# Editing an antibody Fv against a STAS domain protein

The target was a STAS domain-containing protein from Oxalobacteraceae, and the sequence used may represent a single domain of it. The site consisted mainly of strands and loops, with a helix at its edge, and mixed small hydrophobic side chains with polar and charged ones.

Target sequence: MTMAIQDGTLACAGALTVEEAETLLQMIQTDGVVAVDLAGCEQVHAACLQVLMAARLPIAGWPLNNELARWLRAALHFQGA

Starting Fv: VH: QVQLQESGPGLVKPSETLSLTCTVSGFAVIFSTWHWVRQAPGKGLEWLGVIVFGGDTLYNTPFTSRLTISVDTSKNQFSLKLSSVTAADTAVYYCARLEFQALDHWGQGTLVTVSS VL: EIVLTQSPDFQSVTPKEKVTITCRASQSIDSNLHWYQQKPDQSPKLLIKHTSTLESGIPSRFSGSGSGTDFTLTINSLEAEDAATYYCQQEDEGRITFGQGTKLEIK

Predicted starting complex, target first:
Amino acid sequence: MTMAIQDGTLACAGALTVEEAETLLQMIQTDGVVAVDLAGCEQVHAACLQVLMAARLPIAGWPLNNELARWLRAALHFQGA
Amino acid sequence: QVQLQESGPGLVKPSETLSLTCTVSGFAVIFSTWHWVRQAPGKGLEWLGVIVFGGDTLYNTPFTSRLTISVDTSKNQFSLKLSSVTAADTAVYYCARLEFQALDHWGQGTLVTVSS
Amino acid sequence: EIVLTQSPDFQSVTPKEKVTITCRASQSIDSNLHWYQQKPDQSPKLLIKHTSTLESGIPSRFSGSGSGTDFTLTINSLEAEDAATYYCQQEDEGRITFGQGTKLEIK
Repeated sequence: MTMAIQDGTLACAGALTVEEAETLLQMIQTDGVVAVDLAGCEQVHAACLQVLMAARLPIAGWPLNNELARWLRAALHFQGA
Repeated sequence: QVQLQESGPGLVKPSETLSLTCTVSGFAVIFSTWHWVRQAPGKGLEWLGVIVFGGDTLYNTPFTSRLTISVDTSKNQFSLKLSSVTAADTAVYYCARLEFQALDHWGQGTLVTVSS
Repeated sequence: EIVLTQSPDFQSVTPKEKVTITCRASQSIDSNLHWYQQKPDQSPKLLIKHTSTLESGIPSRFSGSGSGTDFTLTINSLEAEDAATYYCQQEDEGRITFGQGTKLEIK
């Protein structure tokens, strides 16, 4: 799993497992993060989903996997203008 | 300031491989979602495919067997290869960045002509 | 595949008049519809995202509306510089489709 912040967007790739939940929270709480990009995600564990739901940040990109993207949209119904 | 610039040969022979590169400045290419779009002379925009952070790709159905999109992080570039080209592949080719489901930054475009 | 159909294909319009361009989706796309302007020999430029949100730097005479399957781009008080081709676009699960384009000429 890879996470990086660039231009206020936290980008995630691979699997967001339970082991990534604390790191995800720390990265999201970094000053200047205003969006999350999930386009590179292949899996999202419930612990990471709860971190994302609590953050209420706009989602700049959704996974290419159709089922994962639909489930995340249902849970994370926050998008940036 | 994010900027995209297409480059590659302007003339490609039929049956050969069209190869283009998009050079990205002001943003690390690895951390975003990148698209290729083309426009045949006098025609509309046609989406070709996407590469996302982590390297996963998705191609428009007519191009699945001929199209490859890849990233070179050391040069901060992403590339397009389209094999077995014909005159129907003559077009202006654009690279673009997707954010919030829209293409917010585009390269200037490069014309590729497929001709004997 | 989601098909976007624009109307009209071509329109000749007098400066200062109101122009409307429509985009119809083959199935509901909620409000996930975006508009682009392309001037001759230039790249497309994003005007409006998510139906009605103007991109930074876009004049307020441009507006967008609609939802579901029917969407409209409106230019209030057309300017000479607005002569261009306009495209609608949607993205669904990584796949992008464009409308066929609407060419505006100023007369």

Binder residues are labelled VH or VL for the heavy or light variable domain, and numbering runs sequentially along each chain. All structures came from modelling, and every effect on binding was computed from those models rather than measured. Each round tested an edit on the template, meaning the best design up to that point.

## Round 1: VH F100S

Predicted binding was greatly reduced by VH F100S. In the template, VH Phe100 of CDR-H3 lay against target Pro58, Ile59 and Ala60, and its backbone formed a hydrogen bond with that of Ala60. The serine variant could not be placed reliably on the target. A small hydroxyl side chain probably could not replace the ring's broad contact with this nonpolar loop, and the edit was discarded.

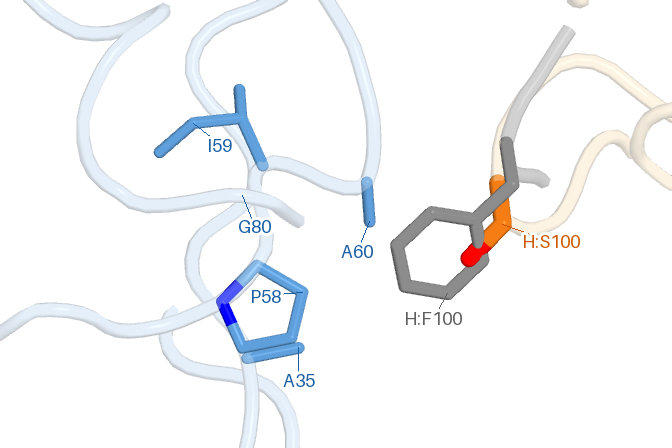
VH F100S is shown with the old side chain in gray, the new one in orange, and target residues including Pro58, Ile59 and Ala60 in blue. Only one of the repeated predictions is pictured each time, with dashes for its possible hydrogen bonds; the discussion ignores those that don't recur across predictions.

## Round 2: VH E99F

With VH E99F, the modelled interaction got stronger. VH Glu99 in CDR-H3 had only grazed target Thr9 and Ala60, whereas phenylalanine rested against both. Elsewhere, VH Asp56 gained contact with target Leu64. The methyl groups of threonine and alanine plausibly suited an uncharged neighbour better than a carboxylate, which is costly to remove from water. This variant became the template.

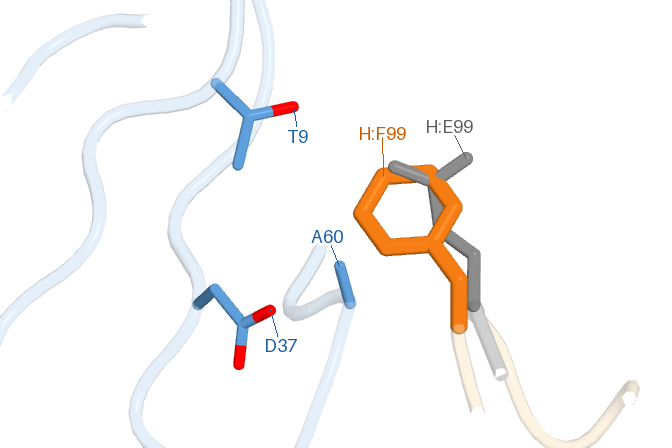
VH E99F is shown beside target Thr9, Asp37 and Ala60.

## Round 3: VH V52W

The edit VH V52W reduced predicted binding. VH Val52 in CDR-H2 had touched target Leu64. Tryptophan kept that contact, reached target Glu42 and formed a hydrogen bond to the backbone of target Ala39. Around it, VH Leu58 gained contact with Leu64, but VH Thr33 and VH Asp56 lost theirs, and VH Phe27 left target Gln6. Accommodating the indole may have cost more than its new contacts returned, so the template stood.

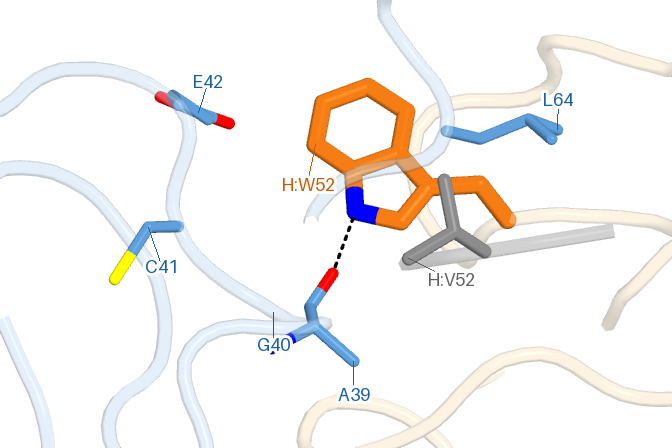
VH V52W is shown with target Ala39, Gly40, Glu42 and Leu64.

## Round 4: VH V52L

The modelled interaction became much weaker with VH V52L. Where valine had rested on target Leu64, leucine gave no dependable binding arrangement. Size alone could not account for this, since the larger tryptophan had done less harm, and the contacts offered no further explanation. Valine was retained.

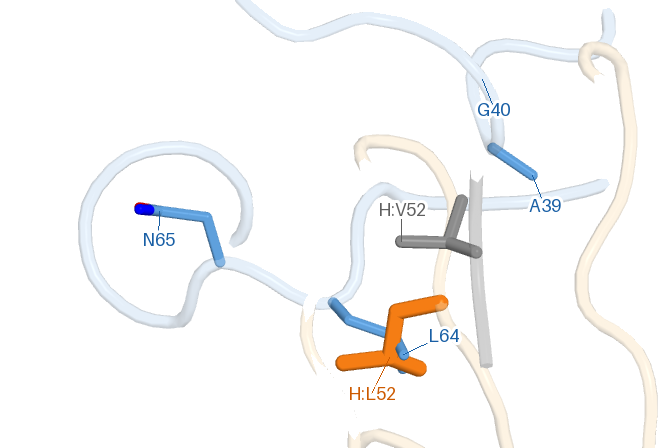
VH V52L is overlaid on the template's pose near target Ala39, Gly40, Leu64 and Asn65.

## Round 5: VH F99I

Predicted binding was essentially unchanged by VH F99I. The ring's packing against target Thr9 and Ala60 gave way to glancing contact with target Asp37 and Ala60. VH Ser32 gained a hydrogen bond to Asp37, while VH Phe100 lost contact with target Ala81. These shifts may have cancelled out, or the benefit in round 2 may have owed more to replacing a charge with a hydrophobic group than to the ring itself. The template kept phenylalanine.

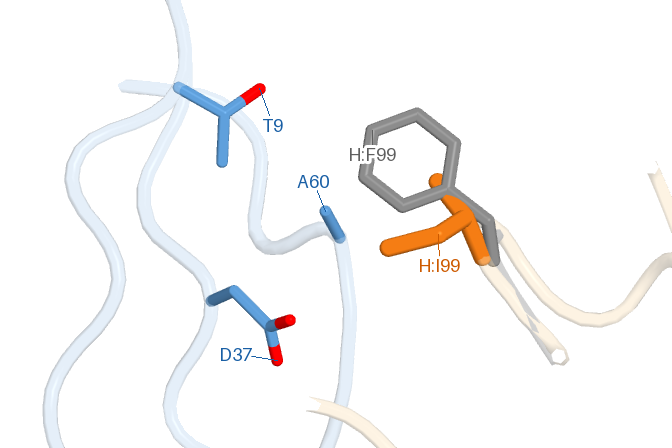
VH F99I is shown next to target Thr9, Asp37 and Ala60.

## Round 6: VH F100V

VH F100V sharply reduced predicted binding. In this template, VH Phe100 covered target Ala35, Pro58, Ile59, Ala60 and Ala81 and retained its backbone hydrogen bond. With valine, the position of the Fv was uncertain. Valine is nonpolar but short, so this result and that for serine suggested that the position needed reach as well as hydrophobicity. The edit was dropped.

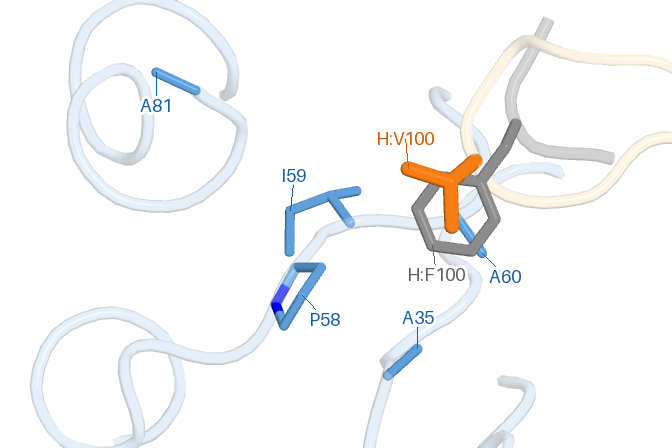
VH F100V is shown among target Ala35, Pro58, Ile59, Ala60 and Ala81.

## Round 7: VH V50W

After VH V50W, the modelled interaction was far weaker. VH Val50 in CDR-H2 had sat against target Leu64, and the tryptophan variant yielded no trustworthy complex. Position 50 lies at the base of its loop, where a bulky indole could have crowded the neighbouring side chains. The template stayed as it was.

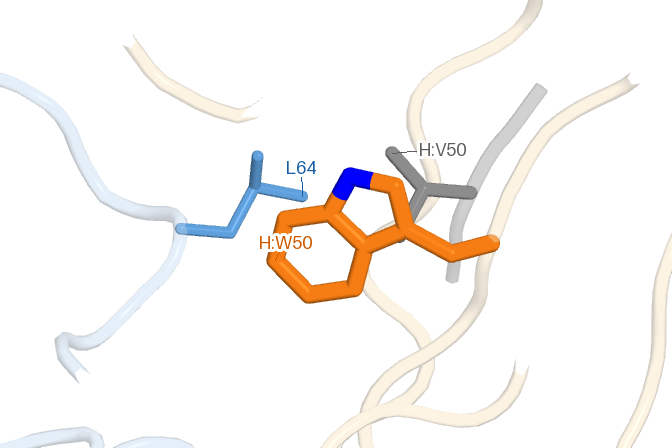
VH V50W is shown beside target Leu64.

## Round 8: VH F53G

Predicted binding was improved by VH F53G. In the starting design, VH Phe53 of CDR-H2 had lain on target Thr2, Ala11, Cys12 and Ala13, but in the current template it merely brushed target Ala13, Gly14, Gly40 and Glu42. Glycine made no persistent contact of its own. VH Val52 gained contact with target Ala39, while VH Ile30, Thr33 and Phe100 lost contact with target Thr2, Leu64 and Ala81, respectively.

These contacts did not readily explain the gain. Removing an underused ring, or giving the backbone glycine's extra freedom, may have let the loop settle more comfortably. The new template carried VH E99F+F53G.

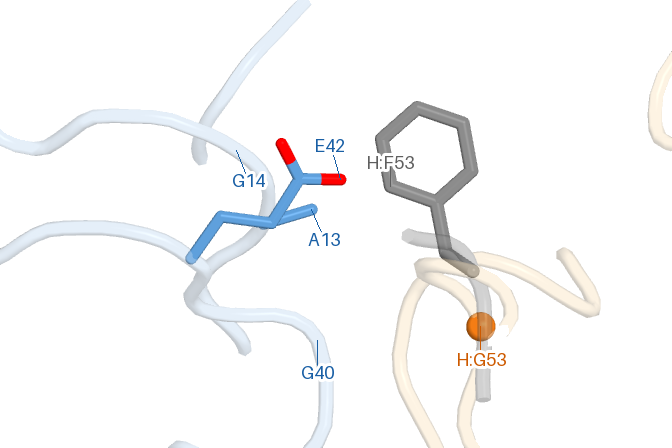
VH F53G is shown with target Ala13, Gly14, Gly40 and Glu42.

## Round 9: VH V50W

On the updated template, VH V50W again greatly reduced predicted binding. This time tryptophan could be placed, and it touched target Leu64 as valine had. VH Ser32 gained a hydrogen bond to target Asp37, and VH Val52 lost contact with target Ala39. Such modest changes hardly accounted for the size of the drop, although the same outcome on both templates suggested limited room here. Valine stayed.

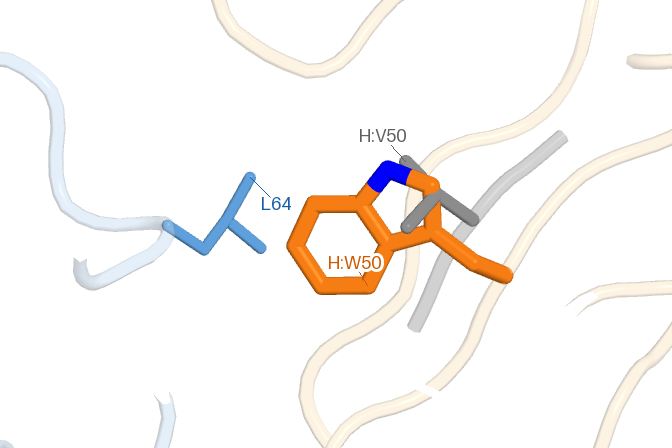
VH V50W is shown against target Leu64.

## Round 10: VH F100V

Repeating VH F100V made the modelled interaction much weaker. VH Phe100 had still spanned target Ala35 and the Pro58 to Ala60 loop, with its backbone bonded to Ala60, and valine once more left the complex without a well-defined arrangement. The altered CDR-H2 apparently had not lessened the dependence on this ring, which was retained.

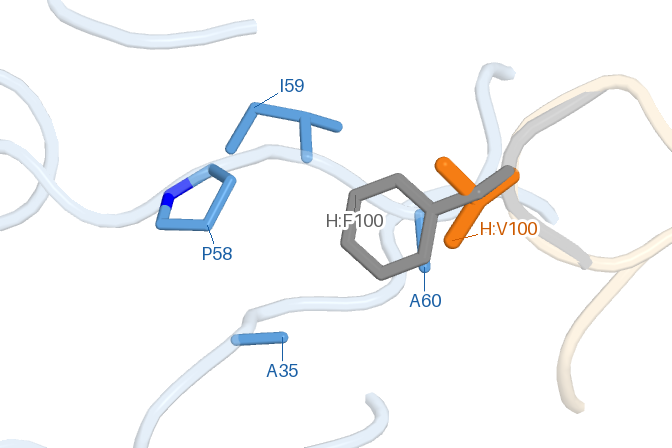
VH F100V is overlaid on the template's pose beside target Ala35, Pro58, Ile59 and Ala60.

## Round 11: VH V52H

VH V52H left predicted binding about the same. Valine had contacted target Ala39 and Leu64. Histidine formed hydrogen bonds to the backbones of target Ala39 and Gly40 and leaned on target Gly40, Glu42 and Leu64. Polar groups give up bonds to water when they pair at an interface, which may be why the added contacts brought no net benefit. The edit was not carried forward.

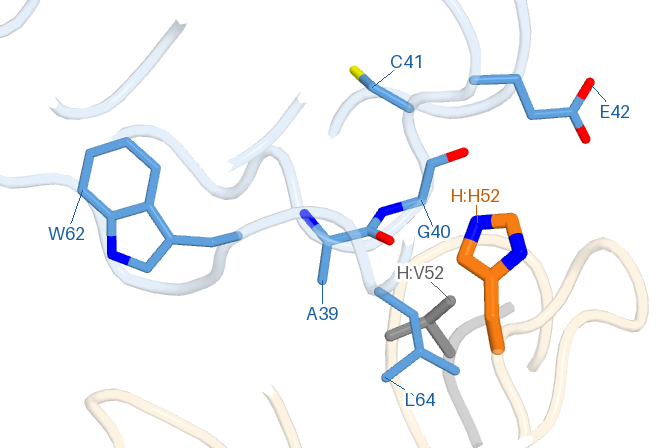
VH V52H is shown with target Ala39, Gly40, Glu42, Trp62 and Leu64.

## Round 12: VH F31V

A large reduction in predicted binding followed VH F31V. In the template, VH Phe31 of CDR-H1 stretched across the target's strands, touching Thr2, Met3 and Ala4 as well as Ala11, Cys12 and Ala13. Valine reached only Ala11, and VH Ile30 also lost contact with Ala13. Alanine-rich strands offer a low, flat surface, which an aromatic ring probably covered far better than a short, branched side chain could. Phenylalanine was kept.

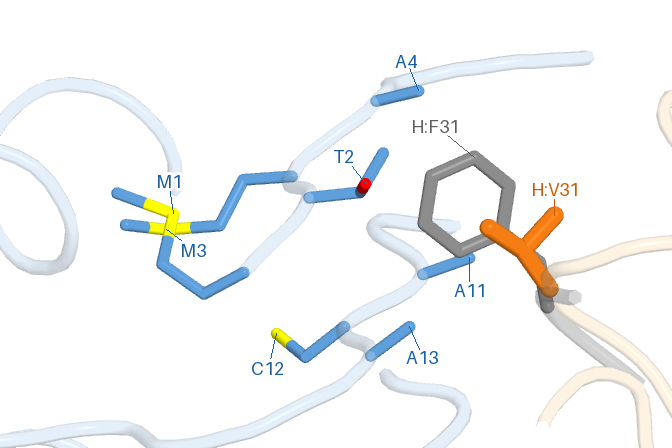
VH F31V is shown over target Thr2, Met3, Ala4, Ala11, Cys12 and Ala13.

## Round 13: VH F27Q

With VH F27Q, predicted binding was effectively unchanged. VH Phe27 in CDR-H1 had rested on target Gln6, which the new glutamine only skimmed. Contact between a ring and this flexible, polar side chain seemed to contribute little, in contrast to the broad nonpolar contacts of VH Phe31 and VH Phe100. The template was not altered.

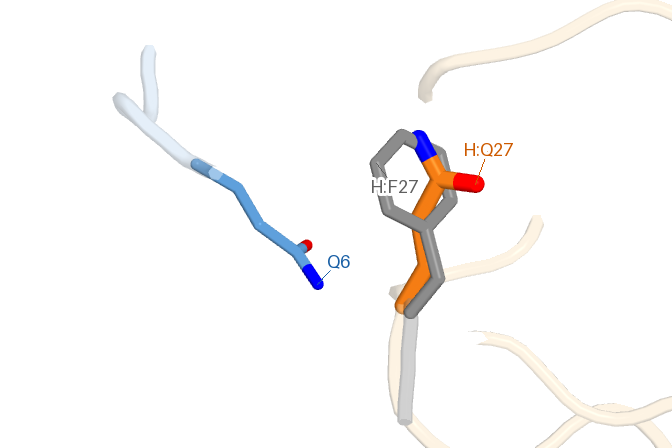
VH F27Q is shown next to target Gln6.

## Round 14: VH G54N

The modelled interaction held about level after VH G54N. VH Gly54 in CDR-H2 had made marginal contact with target Gly40 and Glu42. Asparagine settled against Glu42, but VH Val52 lost contact with target Ala39. The gain and loss may have offset each other, and glycine remained in the template.

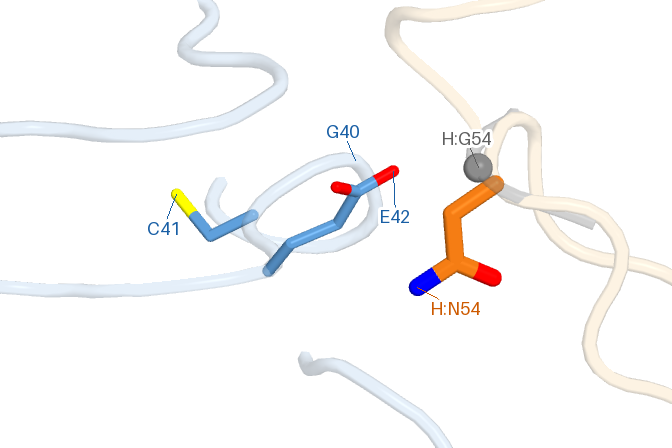
VH G54N is shown near target Gly40, Cys41 and Glu42.

## Round 15: VH V52S

The edit VH V52S improved predicted binding. Serine kept valine's contact with target Leu64 and gave up the one with target Ala39, while VH Thr33 regained contact with Leu64. A smaller side chain may have allowed neighbouring residues to close around the target leucine. That reading agreed with the lack of benefit from tryptophan, leucine and histidine, though it did not explain their order, and the first two had been tested before VH F53G. The serine variant became the template.

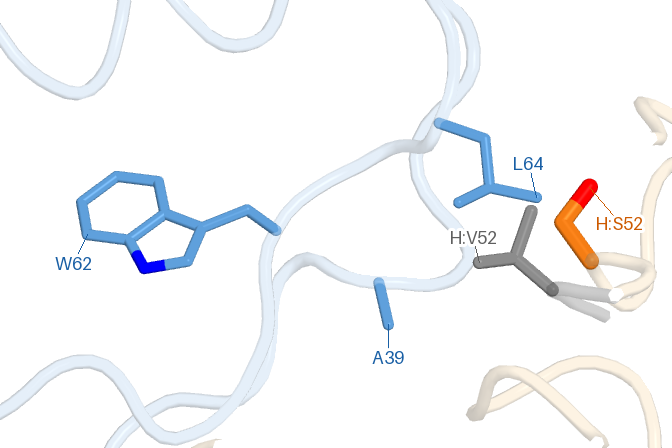
VH V52S is shown with target Ala39, Trp62 and Leu64.

## Round 16: VL E93D

Predicted binding remained roughly unchanged with VL E93D. VL Glu93 in CDR-L3 had formed a salt bridge with target Arg70, and the shorter aspartate paired with target Arg73 instead. These arginines lie about a helical turn apart, so either acid could apparently find a comparable partner. Glutamate was retained.

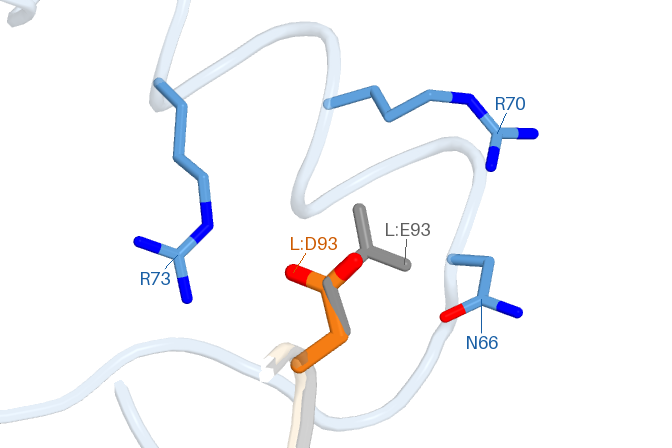
VL E93D is shown beside target Asn66, Arg70 and Arg73.

## The resulting design

The best design overall was the template from round 15, carrying VH V52S+F53G+E99F. Its predicted binding was greatly improved over the start, and its interface was modelled with confidence.

Final Fv: VH: QVQLQESGPGLVKPSETLSLTCTVSGFAVIFSTWHWVRQAPGKGLEWLGVISGGGDTLYNTPFTSRLTISVDTSKNQFSLKLSSVTAADTAVYYCARLFFQALDHWGQGTLVTVSS VL: EIVLTQSPDFQSVTPKEKVTITCRASQSIDSNLHWYQQKPDQSPKLLIKHTSTLESGIPSRFSGSGSGTDFTLTINSLEAEDAATYYCQQEDEGRITFGQGTKLEIK

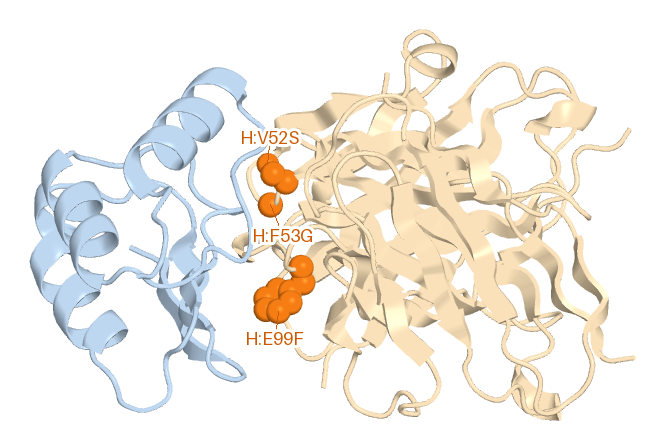
The whole final complex is shown with the target in pale blue, the binder in pale orange, and the side chains that differ from the start as orange spheres.

## What this target wants from a binder

The predictions favored aromatic anchors on the target's nonpolar patches: VH Phe31 across the alanine-rich strands, and VH Phe100 against target Ala35 and the Pro58 to Ala60 loop, supported by a backbone hydrogen bond. At VH position 99 they favored a hydrophobic side chain over glutamate, with isoleucine serving about as well as phenylalanine.

Around target Leu64, which met VH Thr33, Val50, Ser52 and Asp56, the models preferred a compact CDR-H2, with valine at VH position 50, serine at 52 and glycine at 53. They were more permissive elsewhere, accepting glutamine at VH position 27, asparagine at VH position 54, and either acid at VL position 93 opposite the target's arginines.

The changes to avoid, by these predictions, were shrinking either aromatic anchor, putting tryptophan at VH position 50, and putting leucine or tryptophan at VH position 52. Overall, the modelled interaction was strongest with large rings over the target's small side chains and small residues around its leucine.